# Fitting a minibinder to a RelE/ParE family toxin

Our target is a RelE/ParE family toxin from a type II toxin-antitoxin system of Lachnospiraceae: MLNVDFYHKSNGECSVREYLDSLTPKLRTKMLRSIMLLEEFGTGLRMPYSGAIGDGIFELRSIVGNDITRVLYFFVEGNTAILTNGFTKKTQKTPAGKIKKANLYRTDYYMKNNSKE

Our starting design is an 80-residue minibinder: DEEEEEEEEEDDDDDDDFDIRFLRKLIIMIKKKIKRVRRFSKSGSPDTRSYLSYLEIMLQLIIRLLRYKLRRRRRRRRRQ

Predicted structure:
Amino acid sequence: MLNVDFYHKSNGECSVREYLDSLTPKLRTKMLRSIMLLEEFGTGLRMPYSGAIGDGIFELRSIVGNDITRVLYFFVEGNTAILTNGFTKKTQKTPAGKIKKANLYRTDYYMKNNSKE
Amino acid sequence: DEEEEEEEEEDDDDDDDFDIRFLRKLIIMIKKKIKRVRRFSKSGSPDTRSYLSYLEIMLQLIIRLLRYKLRRRRRRRRRQ
């Protein structure tokens, strides 16, 4: 079983919560299901629900009709995945900007947690 | 002054009953996790507070979604 957590900006804002709030009820239900599957099955969660996109960034997927919802995440110590940001698109291509944002959030996460130690 | 949601009902014949059961099970599971984490955590470390915040956010989202699904199911049953 994997622990799941949201990345929070220094001001307390949570990109994934805002994303989930922006979804229609149908899309939100499907993405919430995917998040809970990630927590339940962890490394046992297989394609197409989850996949690596490089540099330690992974994506969690859910598809409703032509809408592809995705949430990016990375792993940290303690069997934990940190959800960084989400987006909806109609193509399978993951925008480079979203990946760059996930990497920026990961770097910020480590800076805040390492300085605590 | 902008209210342009709530009038579009997306899909009406999906699996509301399945979703309602799923969401109810999630609420039970998340409440159990919250209780365990609070009992298990004695320091209030930043990691524990972050995970509790995640759980509470998920709980709120799921309860709100469950409420929507129940209301929609109730309307559907009245029209039959």
């Amino acid at each position: 079983m994997l622990n799941v957590d949201f990345y929070h900006k220094s001001n307390g804002e949570c990109s994934v919560r805002e994303y989930l709030d922006s979804l229609t009820p149908k899309l939100r239900t499907k993405m919430l299901r995917s998040i809970m599957l990630l927590e339940e099955f962890g490394t046992g969660l297989r394609m197409p629900y989850s996949g690596a996109i490089g540099d330690g960034i992974f994506e969690l997927r859910s598809i409703v009709g032509n809408d592809i919802t995705r949430v990016l995440y990375f792993f940290v110590e303690g069997n934990t995945a940190i959800l960084t940001n989400g987006f909806t698109k109609k193509t399978q291509k993951t925008p480079a900007g979203k990946i760059k944002k996930a990497n920026l959030y990961r770097t910020d996460y480590y800076m805040k947690n390492n300085s605590k130690e | 002054d902008e209210e342009e949601e709530e009038e579009e009902e997306e899909d009406d014949d999906d699996d509301d009953d399945f979703d309602i059961r799923f969401l109810r099970k999630l609420i039970i599971m998340i409440k159990k996790k919250i209780k365990r984490v609070r009992r298990f955590s004695k320091s209030g470390s930043p990691d524990t507070r972050s995970y509790l915040s995640y759980l509470e956010i998920m709980l709120q989202l799921i309860i709100r979604l469950l409420r929507y699904k129940l209301r929609r199911r109730r309307r559907r049953r009245r029209r039959q």

The site has a helical part, spanning target Arg17 to Glu39, and a strand carrying target Val4, Asp5 and Phe6. Two binder helices lie against it. Everything I say about structure and binding comes from computation, with nothing measured.

Each mutant adds swaps to the current lead, the best design so far, and is compared with it. Residues belong to the binder unless I call them the target's.

## The second helix and the target strand

We begin with p.Ser53Asn and p.Leu61Tyr. Ser53 grazes target His8, and Leu61 rests on target Leu20. Note that this pair greatly weakens predicted affinity. No reliable pose emerges, so I can only suggest that tyrosine is too bulky here.

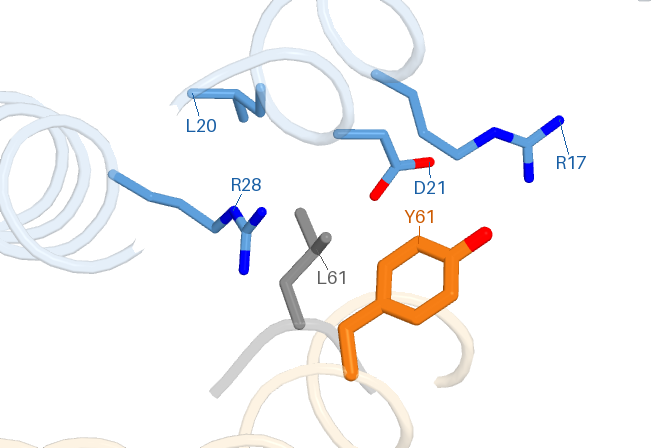
Here p.Leu61Tyr is overlaid on the earlier pose, old side chain gray and new orange, with target Arg17, Leu20, Asp21 and Arg28 in blue. In every panel, a dashed line is a polar contact in that particular model; some don't hold up in repeat predictions, and the text doesn't count them.

Next come p.Glu10Thr and p.Tyr54Lys. Loop residue Glu10 brushes target Lys26, while Tyr54 covers target Val4, Asp5 and Phe6 and hydrogen-bonds to target Glu39. The model expects binding to fall steeply. It cannot place the binder with confidence, plausibly because lysine lacks the flat ring that covers the strand.

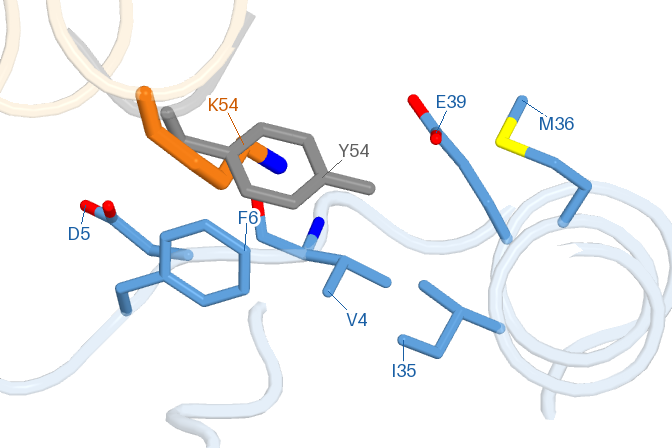
This overlay sets p.Tyr54Lys in the earlier pose, beside target Val4, Asp5, Phe6, Ile35, Met36 and Glu39.

The same positions, with the same starting contacts, now take p.Glu10Tyr and p.Tyr54Asp. Introduced into this binder, they are a large predicted setback. The pose is again uncertain; a short acid would probably sit badly near target Asp5 and Glu39.

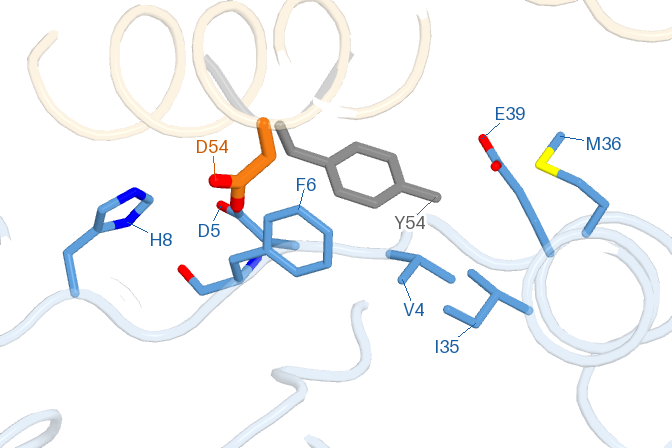
We see p.Tyr54Asp on the earlier pose, with target Val4, Asp5, Phe6, His8, Ile35, Met36 and Glu39.

Now take p.Lys33Asn and p.Tyr54Trp. Lys33, on the first helix, forms a salt bridge with target Glu39, which Tyr54 also contacts. Computed target engagement is greatly reduced, and no dependable pose remains. Perhaps even another aromatic fits poorly, although losing the charge could also be responsible.

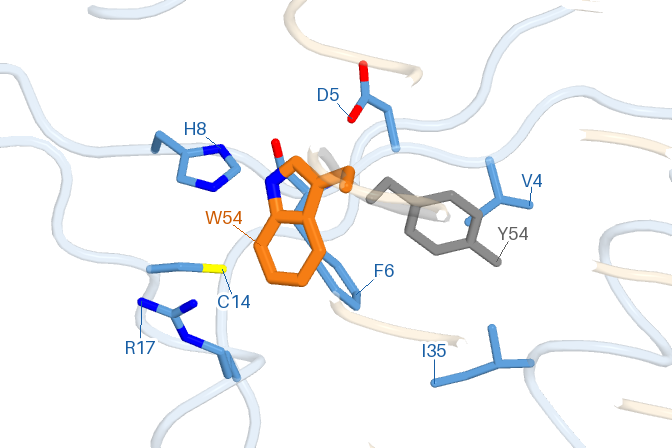
Laid onto the earlier pose, p.Tyr54Trp appears with target Val4, Asp5, Phe6, His8, Cys14, Arg17 and Ile35.

## Along the target's helices

Still on the starting design, we try p.Glu3Asn and p.Ile62Ala. Loop residue Glu3 has no steady partner, and second-helix Ile62 just reaches target Leu32. This pair greatly improves predicted affinity and becomes the current lead. Neither new residue makes more contact, but Asp19 now settles against target Thr29. The smaller alanine may let the helices seat better, though neither swap is tested alone.

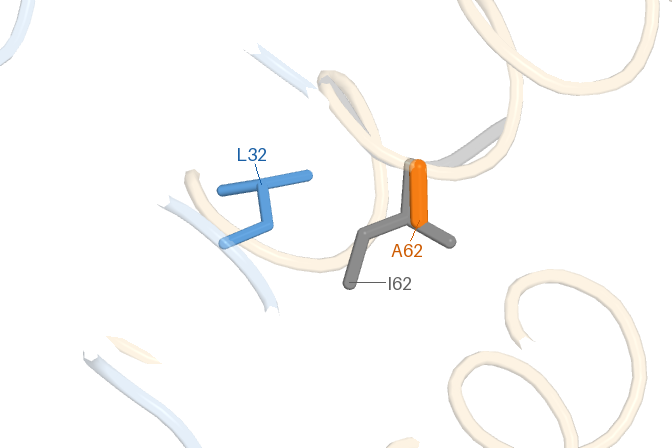
This is p.Ile62Ala beside target Leu32.

Consider p.Lys33Leu with p.Leu65Tyr. Lys33 pairs with target Glu39, and second-helix Leu65 lies against target Pro25, Arg28, Thr29 and Leu32. The model expects binding to fall sharply and finds no convincing pose. Crowding by tyrosine, the missing salt bridge, or both could explain it.

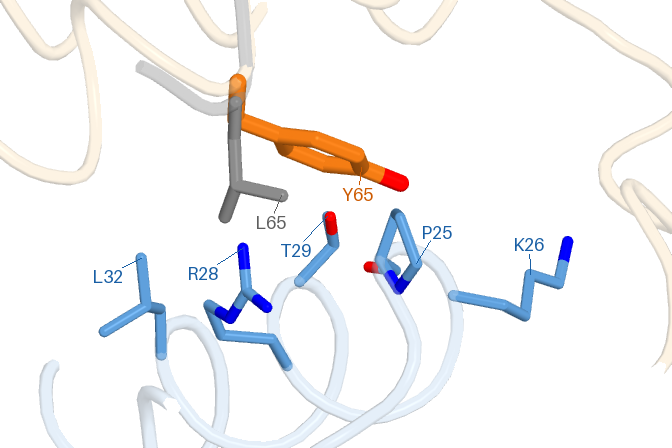
The earlier pose frames p.Leu65Tyr with target Pro25, Lys26, Arg28, Thr29 and Leu32.

Our next mutant carries p.Glu5Lys and p.Ile57Thr. Glu5, in the loop, makes no lasting contact; second-helix Ile57 leans on target Phe6 and Arg17. In this binder, the pair is neutral for predicted binding, so we leave it behind. Threonine keeps both partners, perhaps because it branches like isoleucine, although Met58 loses target Phe6.

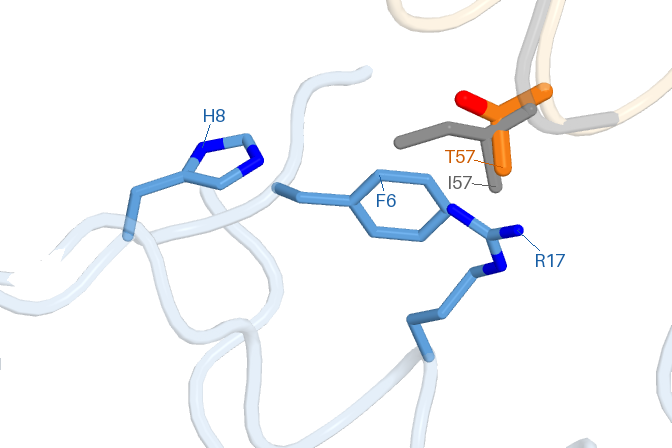
Here is p.Ile57Thr with target Phe6, His8 and Arg17.

On the second helix, we try p.Ser50Asn and p.Arg64Trp. Ser50 hydrogen-bonds to target Asp5; Arg64 bridges to target Asp21 but sits near the like-charged target Arg28. Modelled engagement is comparable, and the current lead stays. Asn50 only skims target Asp5, Trp64 meets target Pro25, and Asp15 gains a salt bridge to target Lys30. Gains and losses may cancel.

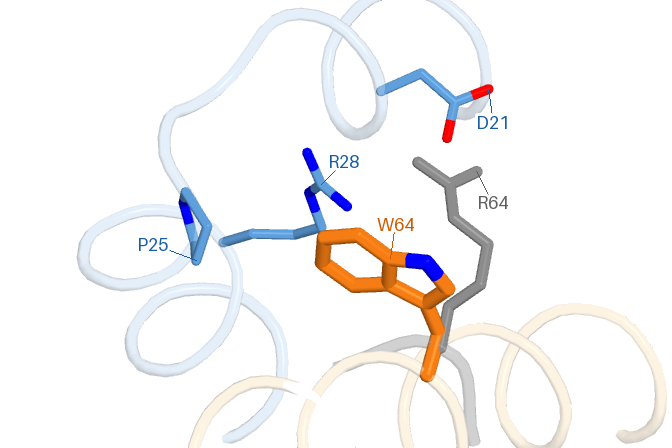
Target Asp21, Pro25 and Arg28 are drawn around p.Arg64Trp.

Now come p.Asp11Leu and p.Asp19His. Loop residue Asp11 grazes target Lys26, while first-helix Asp19 touches target Thr29 and forms a salt bridge with target Lys30. These swaps greatly weaken predicted affinity. Leu11 keeps its glancing contact, but His19 holds neither partner, so I suspect the lost acid at 19.

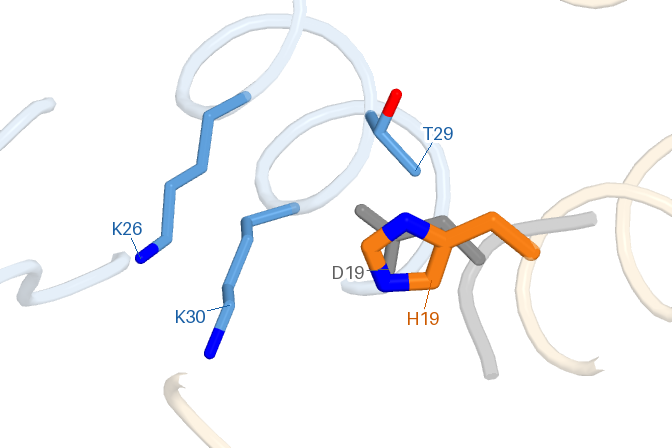
We see p.Asp19His with target Lys26, Thr29 and Lys30.

Back on the second helix, take p.Tyr51Phe and p.Leu65Ser. Tyr51 touches and hydrogen-bonds to target Glu39; Leu65 contacts target Pro25, Arg28, Thr29 and Leu32. The model expects binding to rise, making this the current lead. Phe51 merely brushes target Val4 and Asp5, while Ser65 hydrogen-bonds to target Arg28. Leu61 adds target Asp21 and Arg28, and Asp15 bridges to target Lys30. A small polar residue at 65 may permit a closer fit, but we cannot separate the swaps.

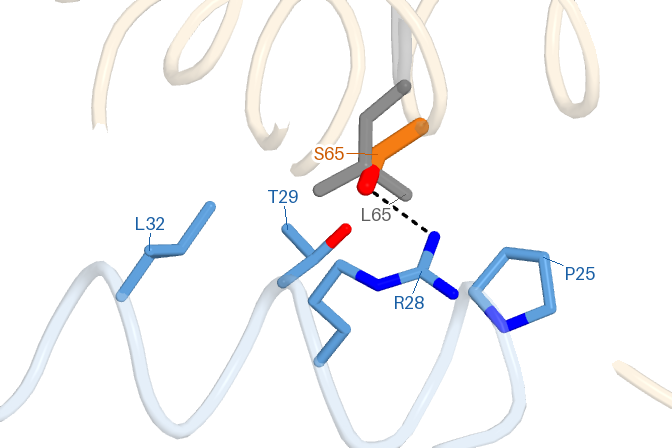
This view shows p.Leu65Ser with target Pro25, Arg28, Thr29 and Leu32.

## The first helix and its surroundings

We turn to p.Glu5Val and p.Leu26Trp. Glu5 has no regular partner, and Leu26 sits on the hydrophobic target pair Leu32 and Met36. Introduced here, the swaps are a setback for predicted binding. Trp26 keeps both contacts and hydrogen-bonds to target Glu39, and Phe51 and Ser65 also gain partners. However, Phe22 and Leu23 lose target Thr29, and Leu61 loses target Asp21. The large ring may disturb the surrounding fit.

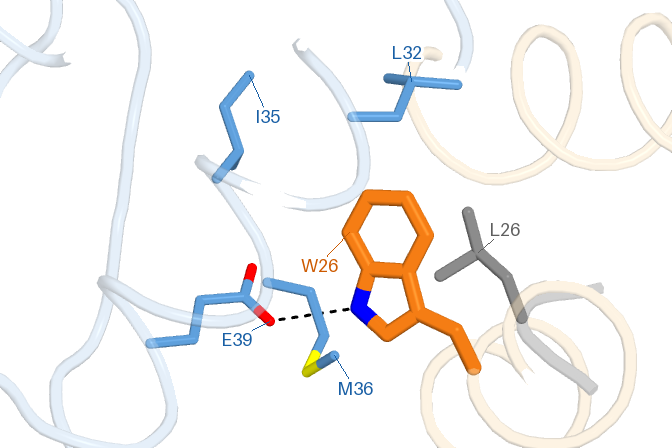
Here p.Leu26Trp appears with target Leu32, Ile35, Met36 and Glu39.

Next are p.Asp12Gln in the loop and p.Lys25Arg in the first helix, where neither original residue steadily touches the target. Predicted engagement is comparable, so we keep the current lead. Gln12 just reaches target Lys26 and Arg25 finds no partner, suggesting that both are peripheral.

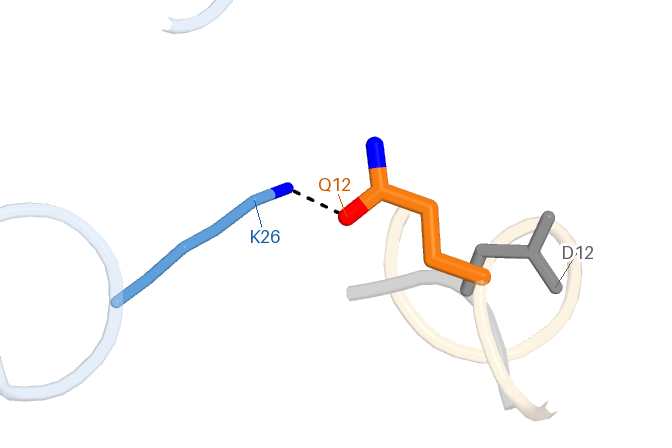
This is p.Asp12Gln beside target Lys26.

Consider p.Phe22Tyr and p.Leu61Ile. Phe22 spans target Thr29, Leu32, Arg33 and Met36; Leu61 meets target Leu20, Asp21, Arg28 and Leu32. Note that predicted affinity weakens greatly. Tyr22 retains only target Arg33, and Ile61 loses target Asp21. An added hydroxyl and a shifted branch look conservative, but either may spoil a snug fit.

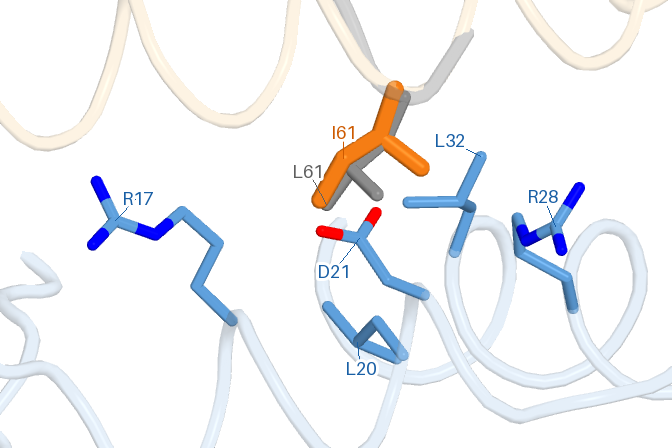
Target Arg17, Leu20, Asp21, Arg28 and Leu32 surround p.Leu61Ile.

Now we pair p.Leu23Trp with p.Leu26Val. Leu23 rests on target Thr29, and Leu26 on target Leu32 and Met36. The model expects binding to fall a long way. Trp23 spreads over target Thr29, Leu32, Arg33 and Met36, while Val26 keeps only target Met36. The pose shifts: Ser65 gains target Thr29, Asp19 and Phe22 lose it, and Asp15 loses its salt bridge. Tryptophan may be making contacts at its neighbours' expense.

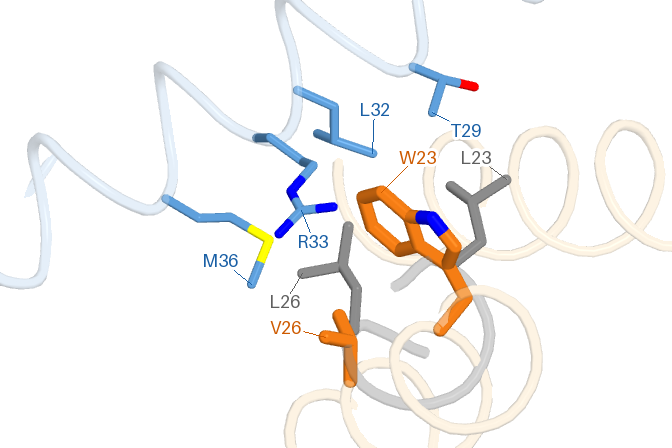
We see p.Leu23Trp and p.Leu26Val with target Thr29, Leu32, Arg33 and Met36.

Take p.Phe22Val and p.Leu26Phe, whose original residues share target Leu32 and Met36. Together they are a large setback for computed binding. Phe26 keeps those contacts, but Val22 reaches only target Arg33. A ring at 26 apparently cannot replace the one at 22.

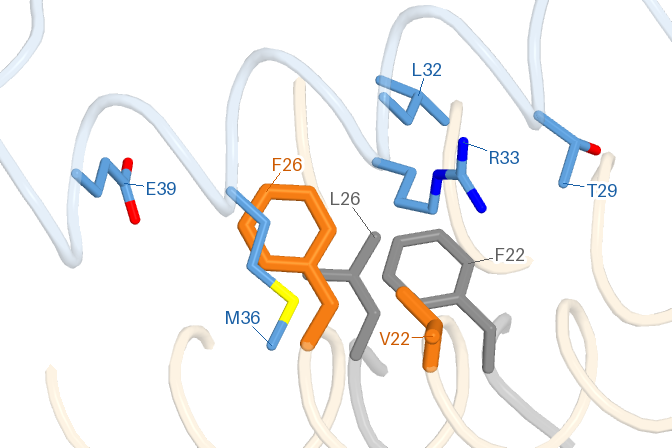
Here are p.Phe22Val and p.Leu26Phe with target Thr29, Leu32, Arg33, Met36 and Glu39.

Further along come p.Met29Leu and p.Lys33Arg. Met29 skims target Met36, and Lys33 bridges to target Glu39. Modelled engagement is about level with the current lead, which stays. Both contacts survive, probably because each swap preserves the side chain's character.

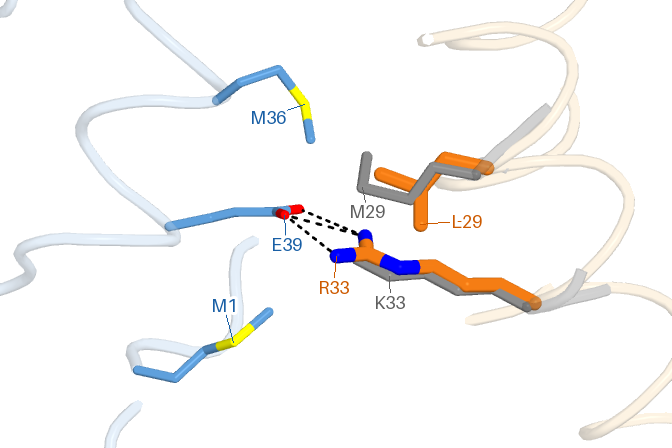
This view shows p.Lys33Arg and p.Met29Leu with target Met1, Met36 and Glu39.

We also try p.Leu26Met and p.Tyr68His. Leu26 contacts target Leu32 and Met36, while second-helix Tyr68 lies on target Pro25. The pair leaves predicted affinity about as is and is not adopted. These contacts all persist, presumably because flexible methionine fills leucine's space and histidine still offers a ring.

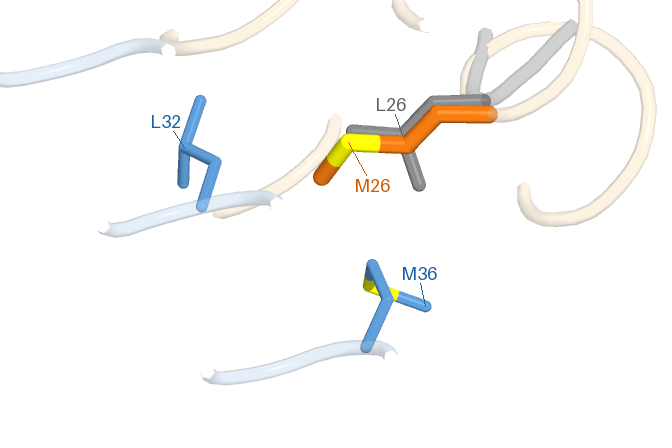
Target Leu32 and Met36 are drawn beside p.Leu26Met.

## The whole interface

The best design carries p.Glu3Asn, p.Tyr51Phe, p.Ile62Ala and p.Leu65Ser, and is predicted to bind far better than the start: DENEEEEEEEDDDDDDDFDIRFLRKLIIMIKKKIKRVRRFSKSGSPDTRSFLSYLEIMLQLAIRSLRYKLRRRRRRRRRQ

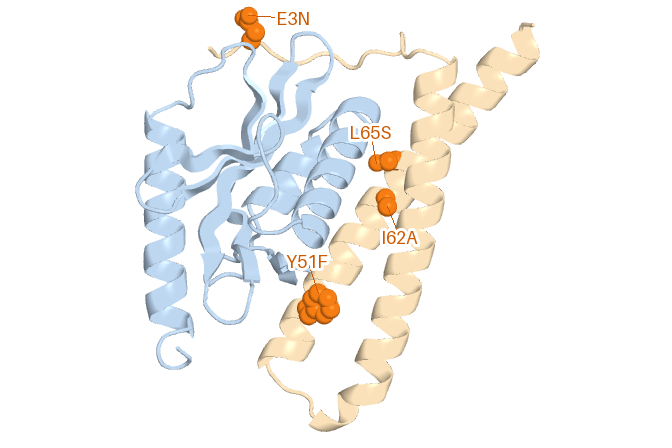
The final complex shows the target in pale blue, the binder in pale orange and the changed side chains as orange spheres.

So what does this target want? The predictions favor a hydrophobic centre, with Phe22, Leu26, Met58 and Leu61 gathered around target Leu32, and Tyr54 across the target strand. Methionine appears acceptable at 26. Around that centre, they favor complementary charges: Asp15 and Asp19 for target Lys30, and lysine or arginine at 33 for target Glu39. They also favor small residues at 62 and 65, with Ser65 hydrogen-bonding to target Arg28. Positions 50, 57, 64 and 68 seem more forgiving.

Because the swaps come in pairs, these preferences remain inferences. The predictions argue against replacing Phe22, Tyr54 or Leu61, removing the acid at 19, or putting large aromatics at 23, 26 or 65, where extra bulk may cost more than any new contact returns.